Researcher: The target is a bacterial protein containing the C-terminal domain of the replication initiator DnaA: MTSKKDIETMVYITDVVTNYIGIPKEFLFEKSKKRTIVTPRTLCMAFSREYTRATLKDIAKFYNKKDHSTVIHAIDNHRYLLDYDRKYSEICENLKELFNKNLQKKTRMAEAYTLKKGDKFFGIFNQYKKAVKIAEEILAEVVEINPINIHERESSR

The starting design is a 93-residue minibinder: QSLFLKGNYSKEEKDQILYYIVEFFEKNDVAISRESAKKLVDYVEEYGVDALDFLEFYLEKIKENEEEDDEDDDYYNVTKQDIKDFLEWKKQQ

Backbone model:
């Protein structure tokens, strides 16, 4: 269950990004593979991952996606676009400057995945693609192992 | 014009094909993943297809299917089957 604070932060991120780019925020919740819609949604998903405790599944649900794989692909493309697309990188840096003033970055351990089939878990993978390849062979579901929950509770009551 | 139809491309040639593919989809407002674009470079090399001809075929294919697409993913994914469909279509031209 996604926390109220994480939902409010994703709403804030969506409002800021869509206002900065100049598109109606409604478009980010609609089905579209147009680059002009997908690129801002990718940015929002990446910021949601960086500035909230939401899992990949929670972020997918927030943006009306059925499967967390959509968020995985968005984050992978975000990392690529930072290196390849100068305009995207400039937008990201300007928005990070704003978000760093108003939000707190969340520390995460290295990404990890396991395969779930029924009540059983198989393996630990550090690459989503490897997990998906084997999951298809054994008809299992890829599940993110979320280390942030363990880190988050060490100092608070 | 024929763009990189021979096999065994150098790194520089593969990079040029990749930049062309990305620019093509950007100009046509199509979201394609970096991985799919890289795979397409490999398909261009393996099958010896003209990238421009394939990309125009693919763009028309996705326009024809736009309203019936109920996939959840944000990005189009070019597959080996798309290349094979193109080659079959081209034989009929």
């Amino acid at each position: 269950m996604t926390s109220k604070k994480d939902i409010e932060t994703m709403v804030y991120i969506t409002d800021v990004v869509t206002n900065y780019i100049g598109i109606p925020k409604e478009f980010l919740f609609e089905k579209s593979k147009k680059r002009t819609i997908v690129t801002p949604r990718t940015l929002c998903m990446a910021f949601s991952r960086e500035y909230t405790r939401a899992t990949l599944k929670d972020i997918a649900k927030f943006y009306n996606k059925k499967d967390h794989s959509t968020v995985i692909h968005a984050i992978d493309n975000h990392r690529y676009l930072l290196d390849y697309d100068r305009k995207y990188s400039e937008i990201c840096e300007n928005l990070k400057e704003l978000f760093n003033k108003n939000l707190q970055k969340k520390t995460r351990m290295a990404e990890a995945y396991t395969l779930k089939k029924g009540d059983k878990f198989f393996g630990i993978f550090n690459q989503y693609k490897k997990a998906v390849k084997i999951a298809e062979e054994i008809l299992a579901e890829v599940v993110e192992i979320n280390p942030i929950n363990i880190h988050e509770r060490e100092s608070s009551r | 014009q024929s763009l990189f139809l021979k096999g065994n491309y150098s790194k520089e040639e593969k990079d040029q094909i990749l930049y062309y593919i990305v620019e093509f989809f950007e100009k046509n407002d199509v979201a394609i993943s970096r991985e799919s674009a890289k795979k397409l470079v490999d398909y261009v090399e393996e099958y010896g297809v003209d990238a421009l001809d394939f990309l125009e075929f693919y763009l028309e294919k996705i326009k024809e299917n736009e309203e019936e697409d109920d996939e959840d993913d944000d990005y189009y994914n070019v597959t080996k089957q798309d290349i094979k469909d193109f080659l079959e279509w081209k034989k009929q031209q």

How does it sit?

Modeller: Every structure and binding effect here is computed, not measured. The binder's first two helices lie against target Tyr84 and Tyr80, and the loop between them hydrogen-bonds to the backbone of target Lys33, Arg35 and Thr36. An acidic loop, binder Asp69 to Tyr76, meets target Lys31, Lys33, Arg41 and Lys65.

Researcher: Binder Leu18 has no steady contact, while Glu26 forms a salt bridge with target Arg35 but sits near target Asp85. What happens to binding with Leu18Arg and Glu26Gly?

Modeller: It is predicted to improve, making this the current lead. Arg18 packs on target Tyr84, binder Asp15 now hydrogen-bonds to that tyrosine, and binder Tyr19 bonds to target Asp83's backbone. Gly26 gives up the salt bridge but may relieve repulsion from Asp85. Either edit could be responsible.

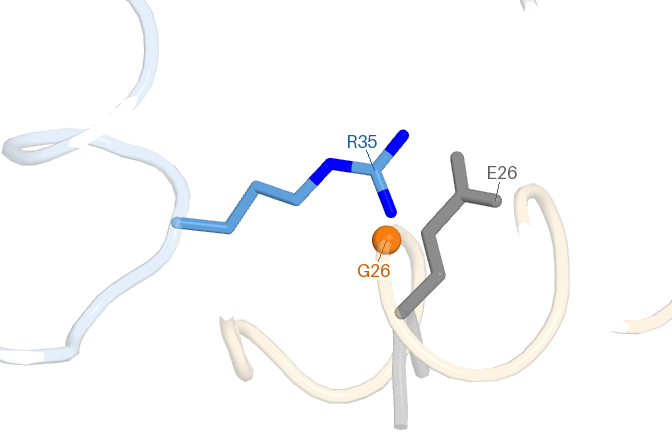
Glu26Gly beside target Arg35, with the old side chain gray, the new one orange and target residues blue. Each close-up shows one of several predicted models, with close polar atoms joined by dashes; the description keeps to bonds found in a majority of the models.

Researcher: Binder Glu71 pairs with target Lys33, and Asp74 with target Arg41 and Lys65. I need something at least as good as the current lead. Does Glu71Pro with Asp74Tyr clear that bar?

Modeller: No, it falls short in the prediction. Pro71 hardly reaches the target, and Tyr74 packs on target Lys31, Lys65 and Thr70. Packing probably cannot replace the lost salt bridges and binder Asp72's lost backbone hydrogen bonds.

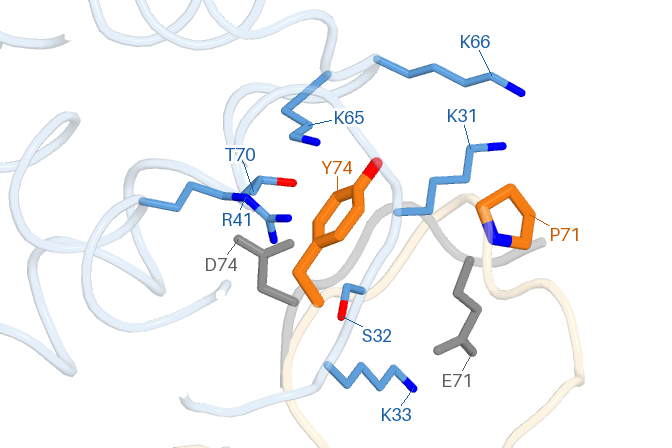
Asp74Tyr and Glu71Pro near target Lys33, Arg41 and Lys65.

Researcher: Binder Ser33 grazes target Asn77, and Asp74 has those salt bridges. Good or bad for binding: Ser33Ala with Asp74Asn?

Modeller: Very bad, as modelled. The variant has no reliable placement, so I cannot describe its contacts. Losing Asp74's charge is a plausible cause, but Ser33Ala may contribute.

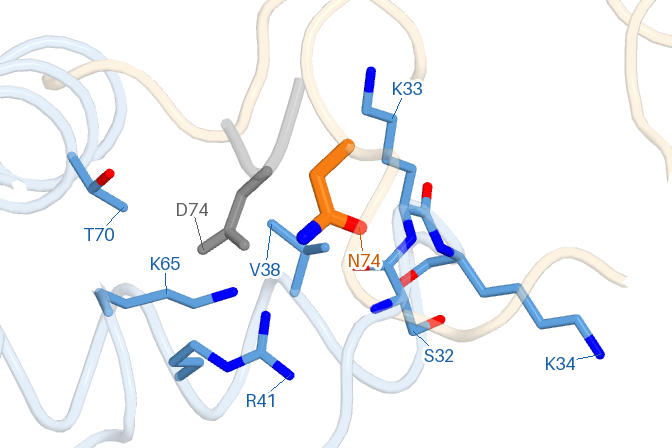
Asp74Asn, laid onto the earlier design's pose, near target Val38, Arg41 and Lys65.

Researcher: Binder Tyr19 bonds to target Asp83's backbone and packs on Tyr84 and Arg86. Binder Ile32 brushes target Asn77. What happens with Tyr19Lys and Ile32Gly?

Modeller: Predicted binding gets much weaker. Lys19 keeps only Tyr84, and binder Ala37 loses target Tyr80. Removing the ring may cost packing, while glycine may loosen the loop.

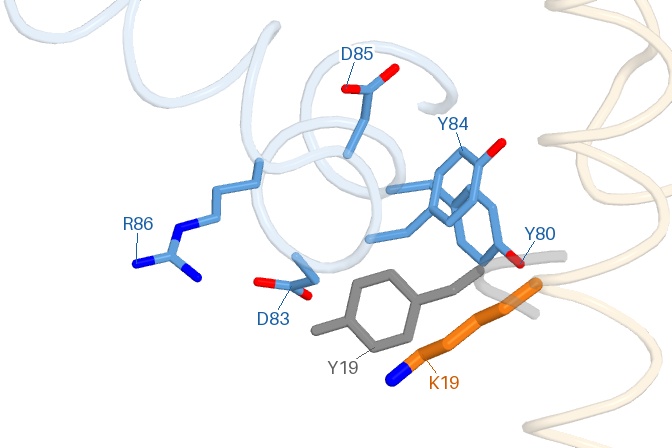
Tyr19Lys near target Asp83, Tyr84 and Arg86.

Researcher: Binder Lys38, in the second helix, scarcely meets target Tyr80. Does Lys38Glu clear the bar?

Modeller: Yes, it is predicted to surpass the current lead and replaces it. Glu38 packs on Tyr80 and hydrogen-bonds to it. A carboxylate can accept a bond from the tyrosine hydroxyl, which likely explains the gain.

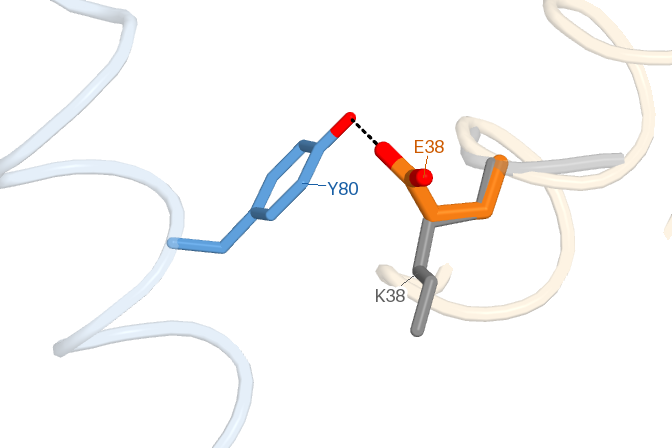
Lys38Glu beside target Tyr80.

Researcher: Binder Val30 lightly touches target Lys33 and Arg35. Good or bad: Val30Ala?

Modeller: Neither, by prediction, so Val30 stays. Alanine makes the same faint contacts, suggesting this loop side chain contributes little.

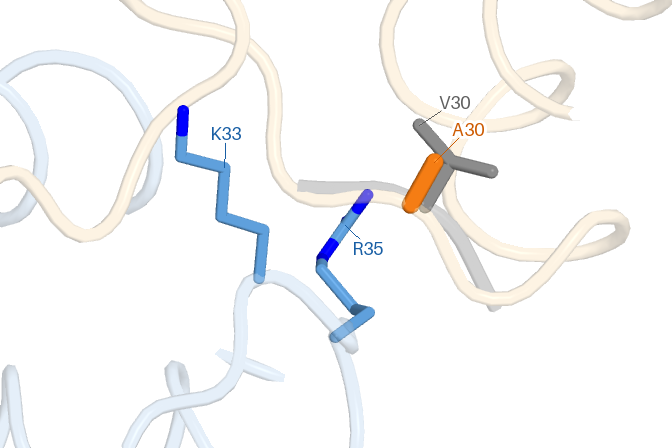
Val30Ala near target Lys33 and Arg35.

Researcher: Binder Val22 packs on target Tyr80, Tyr84 and Asp85, and its backbone bonds to Arg35. Binder Asp73 currently just skims target Lys33. What happens with Val22Ala and Asp73Asn?

Modeller: Computed binding drops sharply. Ala22 keeps only the backbone bond, Asn73 makes glancing contacts, and binder Asp15 and Arg18 lose Tyr84. Alanine may be too small to support the helix there, though the loop also loses a charge.

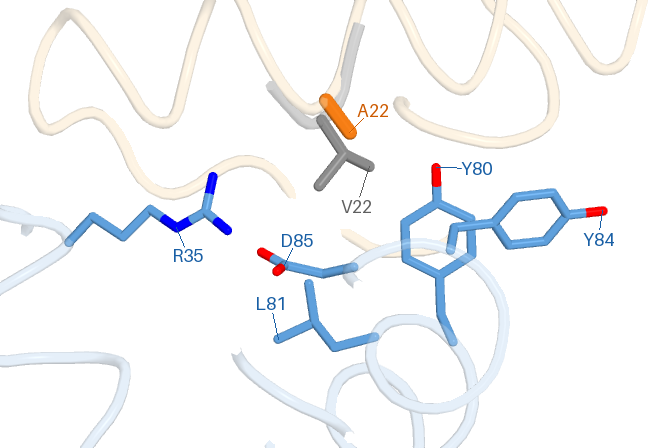
Val22Ala near target Arg35, Tyr80, Tyr84 and Asp85.

Researcher: Binder Arg18 now packs on target Tyr80 and Tyr84, and Tyr19 spans target Asp83, Tyr84 and Arg86. Does Arg18Leu with Tyr19Phe clear the bar?

Modeller: No, it is expected to fall far short. Both new residues touch only Tyr84, and binder Glu38 loses Tyr80. Arginine's reach may help organize this patch, but the missing tyrosine hydroxyl could also matter.

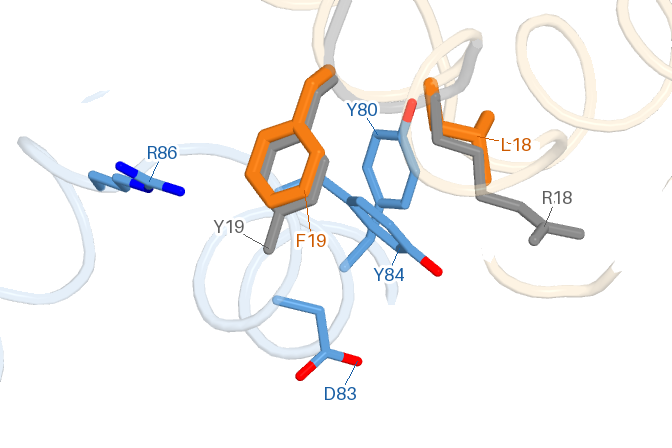
Tyr19Phe and Arg18Leu near target Tyr80, Asp83, Tyr84 and Arg86.

Researcher: Binder Asp15 hydrogen-bonds to target Tyr84, and Ala37 packs on target Tyr80. Good or bad: Asp15Asn with Ala37Val?

Modeller: Good, in the prediction, and this becomes the current lead. Both positions keep their partners. Binder Ala31 gains target Arg35 and binder Glu35 bonds to target His73, while Val22 loses Arg35 and Tyr80. Valine may cover the Tyr80 ring better, but this pair alone cannot establish that.

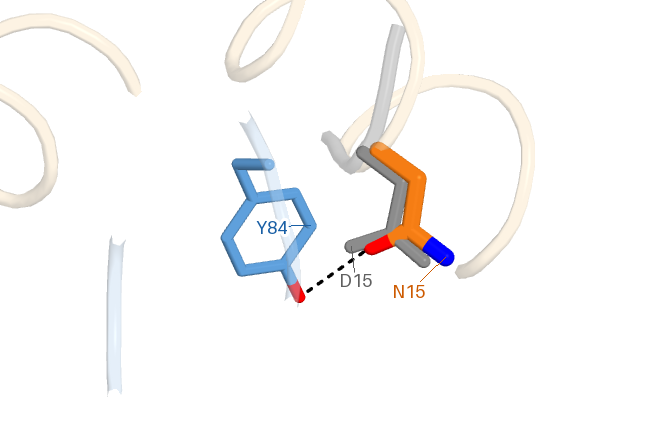
Asp15Asn beside target Tyr84.

Researcher: Binder Asn15 packs on and bonds to target Tyr84. What happens if we reverse that edit with Asn15Asp?

Modeller: Nothing really; predicted binding is roughly unchanged, and Asn15 stays. Aspartate makes the same contacts, so charge seems unimportant here. That points to Val37 as the source of the previous gain.

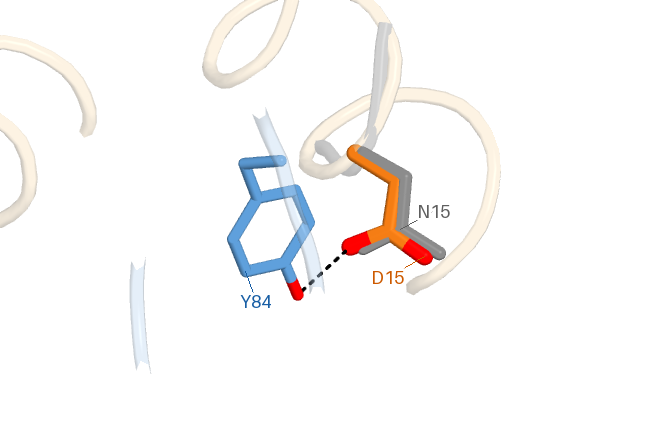
Asn15Asp beside target Tyr84.

Researcher: Binder Ala31 bonds backbone to backbone with target Lys33 and packs on Arg35 and Val38. Binder Glu35 bonds to target His73, close to acidic Asp76. Does Ala31Gly with Glu35Asn clear the bar?

Modeller: No, it is modelled as weaker. Gly31 keeps the backbone bond but loses the packing, and both Asn35 and binder Asp73 fail to bond to His73. These losses probably outweigh any relief from repulsion.

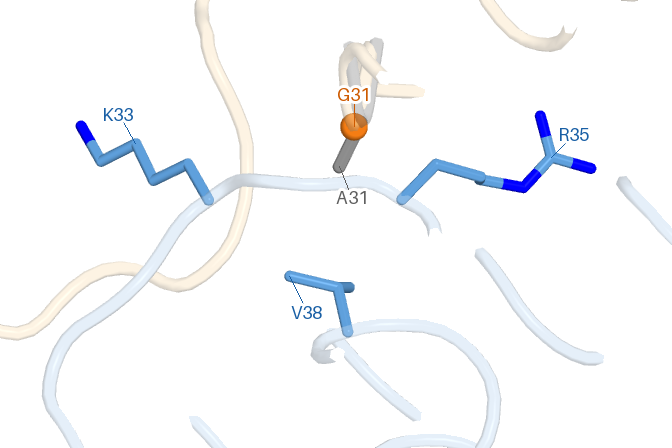
Ala31Gly near target Lys33, Arg35 and Val38.

Researcher: Binder Tyr19 still bonds to target Asp83's backbone, and Glu71 pairs with target Lys33. Good or bad: Tyr19Phe with Glu71Ser?

Modeller: Neither; predicted binding is about equal, and the current lead stands. Phe19 packs on target Asp83, Tyr84 and Arg86, and Ser71 hydrogen-bonds to Lys33. The hydroxyl at 19 and charge at 71 seem dispensable here, casting suspicion on Arg18Leu in the earlier pair.

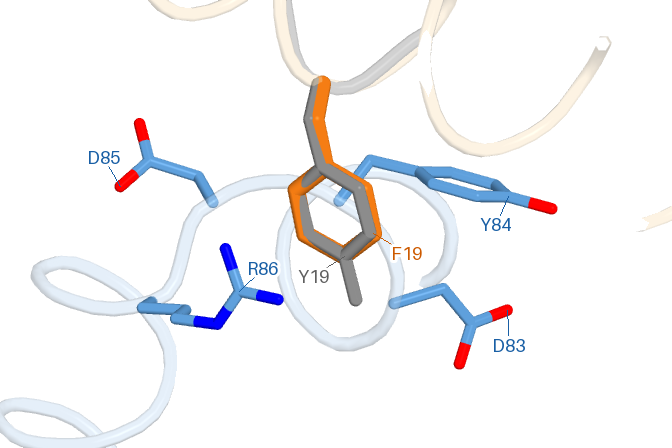
Tyr19Phe near target Asp83, Tyr84 and Arg86.

Researcher: Binder Glu71 and Asp74 hold their salt bridges to target Lys33, Arg41 and Lys65. What happens with Glu71Trp and Asp74Tyr?

Modeller: Binding is expected to weaken greatly. Both rings pack on target Lys31 and Lys65, but those salt bridges disappear, as does binder Asp70's with Lys31. Bulky neutral groups seem poor substitutes for acids on this positive surface.

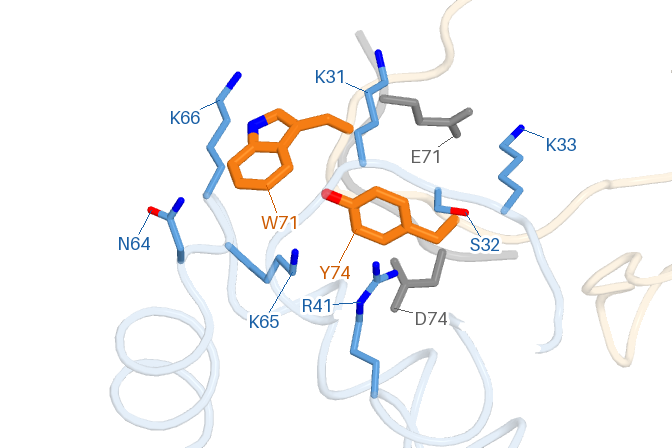
Asp74Tyr and Glu71Trp near target Lys31, Lys33, Arg41 and Lys65.

Researcher: Binder Tyr19 lies on target Tyr84 and Arg86, and Asp74 pairs with target Arg41 and Lys65. Does Tyr19Lys with Asp74Tyr clear the bar?

Modeller: No, the prediction puts it below the current lead. Lys19 again keeps only Tyr84. Tyr74 packs broadly and hydrogen-bonds to Lys65, but cannot form salt bridges. Either loss could explain the decline.

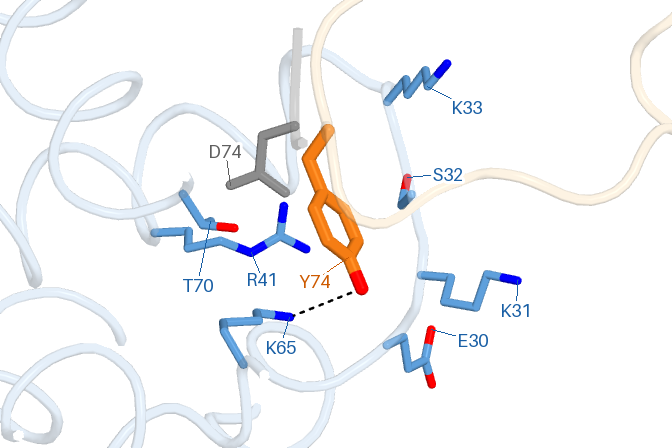
Asp74Tyr near target Lys31, Arg41, Lys65 and Thr70.

Researcher: Binder Arg34 forms a salt bridge with target Asp76 and packs on Tyr80, which binder Glu38 hydrogen-bonds to. Good or bad: Arg34Glu with Glu38Lys?

Modeller: Very bad for predicted binding. Glu34 puts a negative charge beside Asp76, and Lys38 has no steady contact. Both probably hurt, and lysine at 38 has already fared worse than glutamate when compared alone.

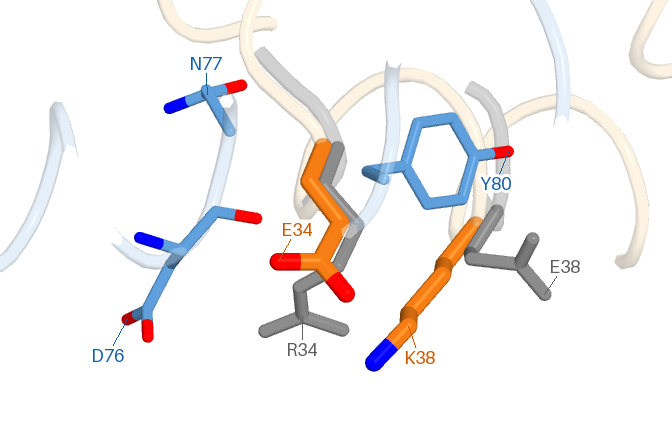
Arg34Glu and Glu38Lys near target Asp76, Asn77 and Tyr80.

Researcher: Binder Val22 packs on target Tyr84 and Asp85, and binder Tyr76 on target Lys33. What happens with Val22Thr and Tyr76Trp?

Modeller: Computed binding gets weaker. Trp76 keeps Lys33, but Thr22 loses Tyr84. Threonine is valine's polar near-twin, so this site may prefer a nonpolar group, although the edits are not separated.

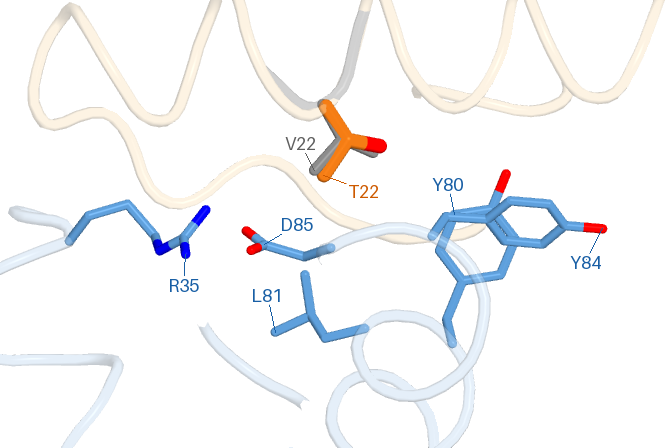
Val22Thr near target Tyr80, Tyr84 and Asp85.

Researcher: Binder Ser2 has no steady target contact. Does Ser2Asn clear the bar?

Modeller: Yes, it roughly matches the current lead in the prediction, without replacing it. Asn2 likewise lies away from the interface, so little change is unsurprising.

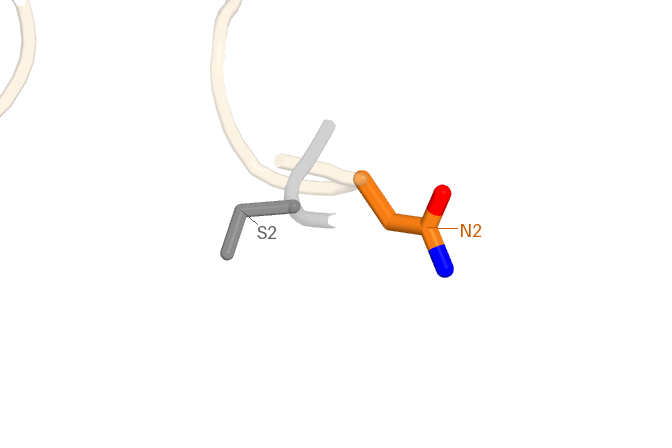
Ser2Asn, with the old binder laid onto the new pose and no target residue close enough to draw.

Researcher: Which design is best overall?

Modeller: The one carrying Asp15Asn, Leu18Arg, Glu26Gly, Ala37Val and Lys38Glu. It is predicted to bind far better than the start, with a confidently modelled interface. Its sequence is: QSLFLKGNYSKEEKNQIRYYIVEFFGKNDVAISRESVEKLVDYVEEYGVDALDFLEFYLEKIKENEEEDDEDDDYYNVTKQDIKDFLEWKKQQ

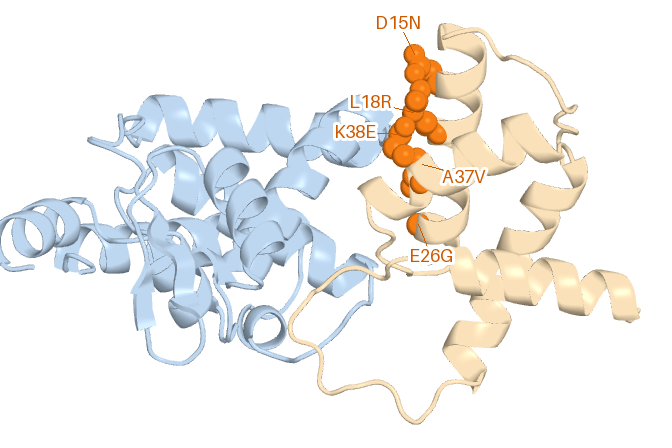
The final complex, with the target pale blue, the binder pale orange and side chains that differ from the start as orange spheres.

Researcher: What does this target want from a binder?

Modeller: The predictions favor covering its two exposed tyrosines. Target Tyr84 takes asparagine or aspartate at binder position 15, arginine at 18, an aromatic ring at 19 and nonpolar valine at 22. Target Tyr80 suits valine at 37 and glutamate at 38, with binder Arg34 pairing with target Asp76.

They also favor keeping binder Asp29 and Ala31 against the target backbone around Lys33 and Arg35, and an acidic loop facing the basic patch, especially binder Asp74 against target Arg41 and Lys65. Binder positions 2 and 30 tolerate the edits tried, and 71 accepts serine.

They argue against lysine at 19 or 38, an acid at 34, a smaller or polar residue at 22, and rings in place of the loop's acids. Most of those warnings come from paired edits, so each residue's share remains uncertain.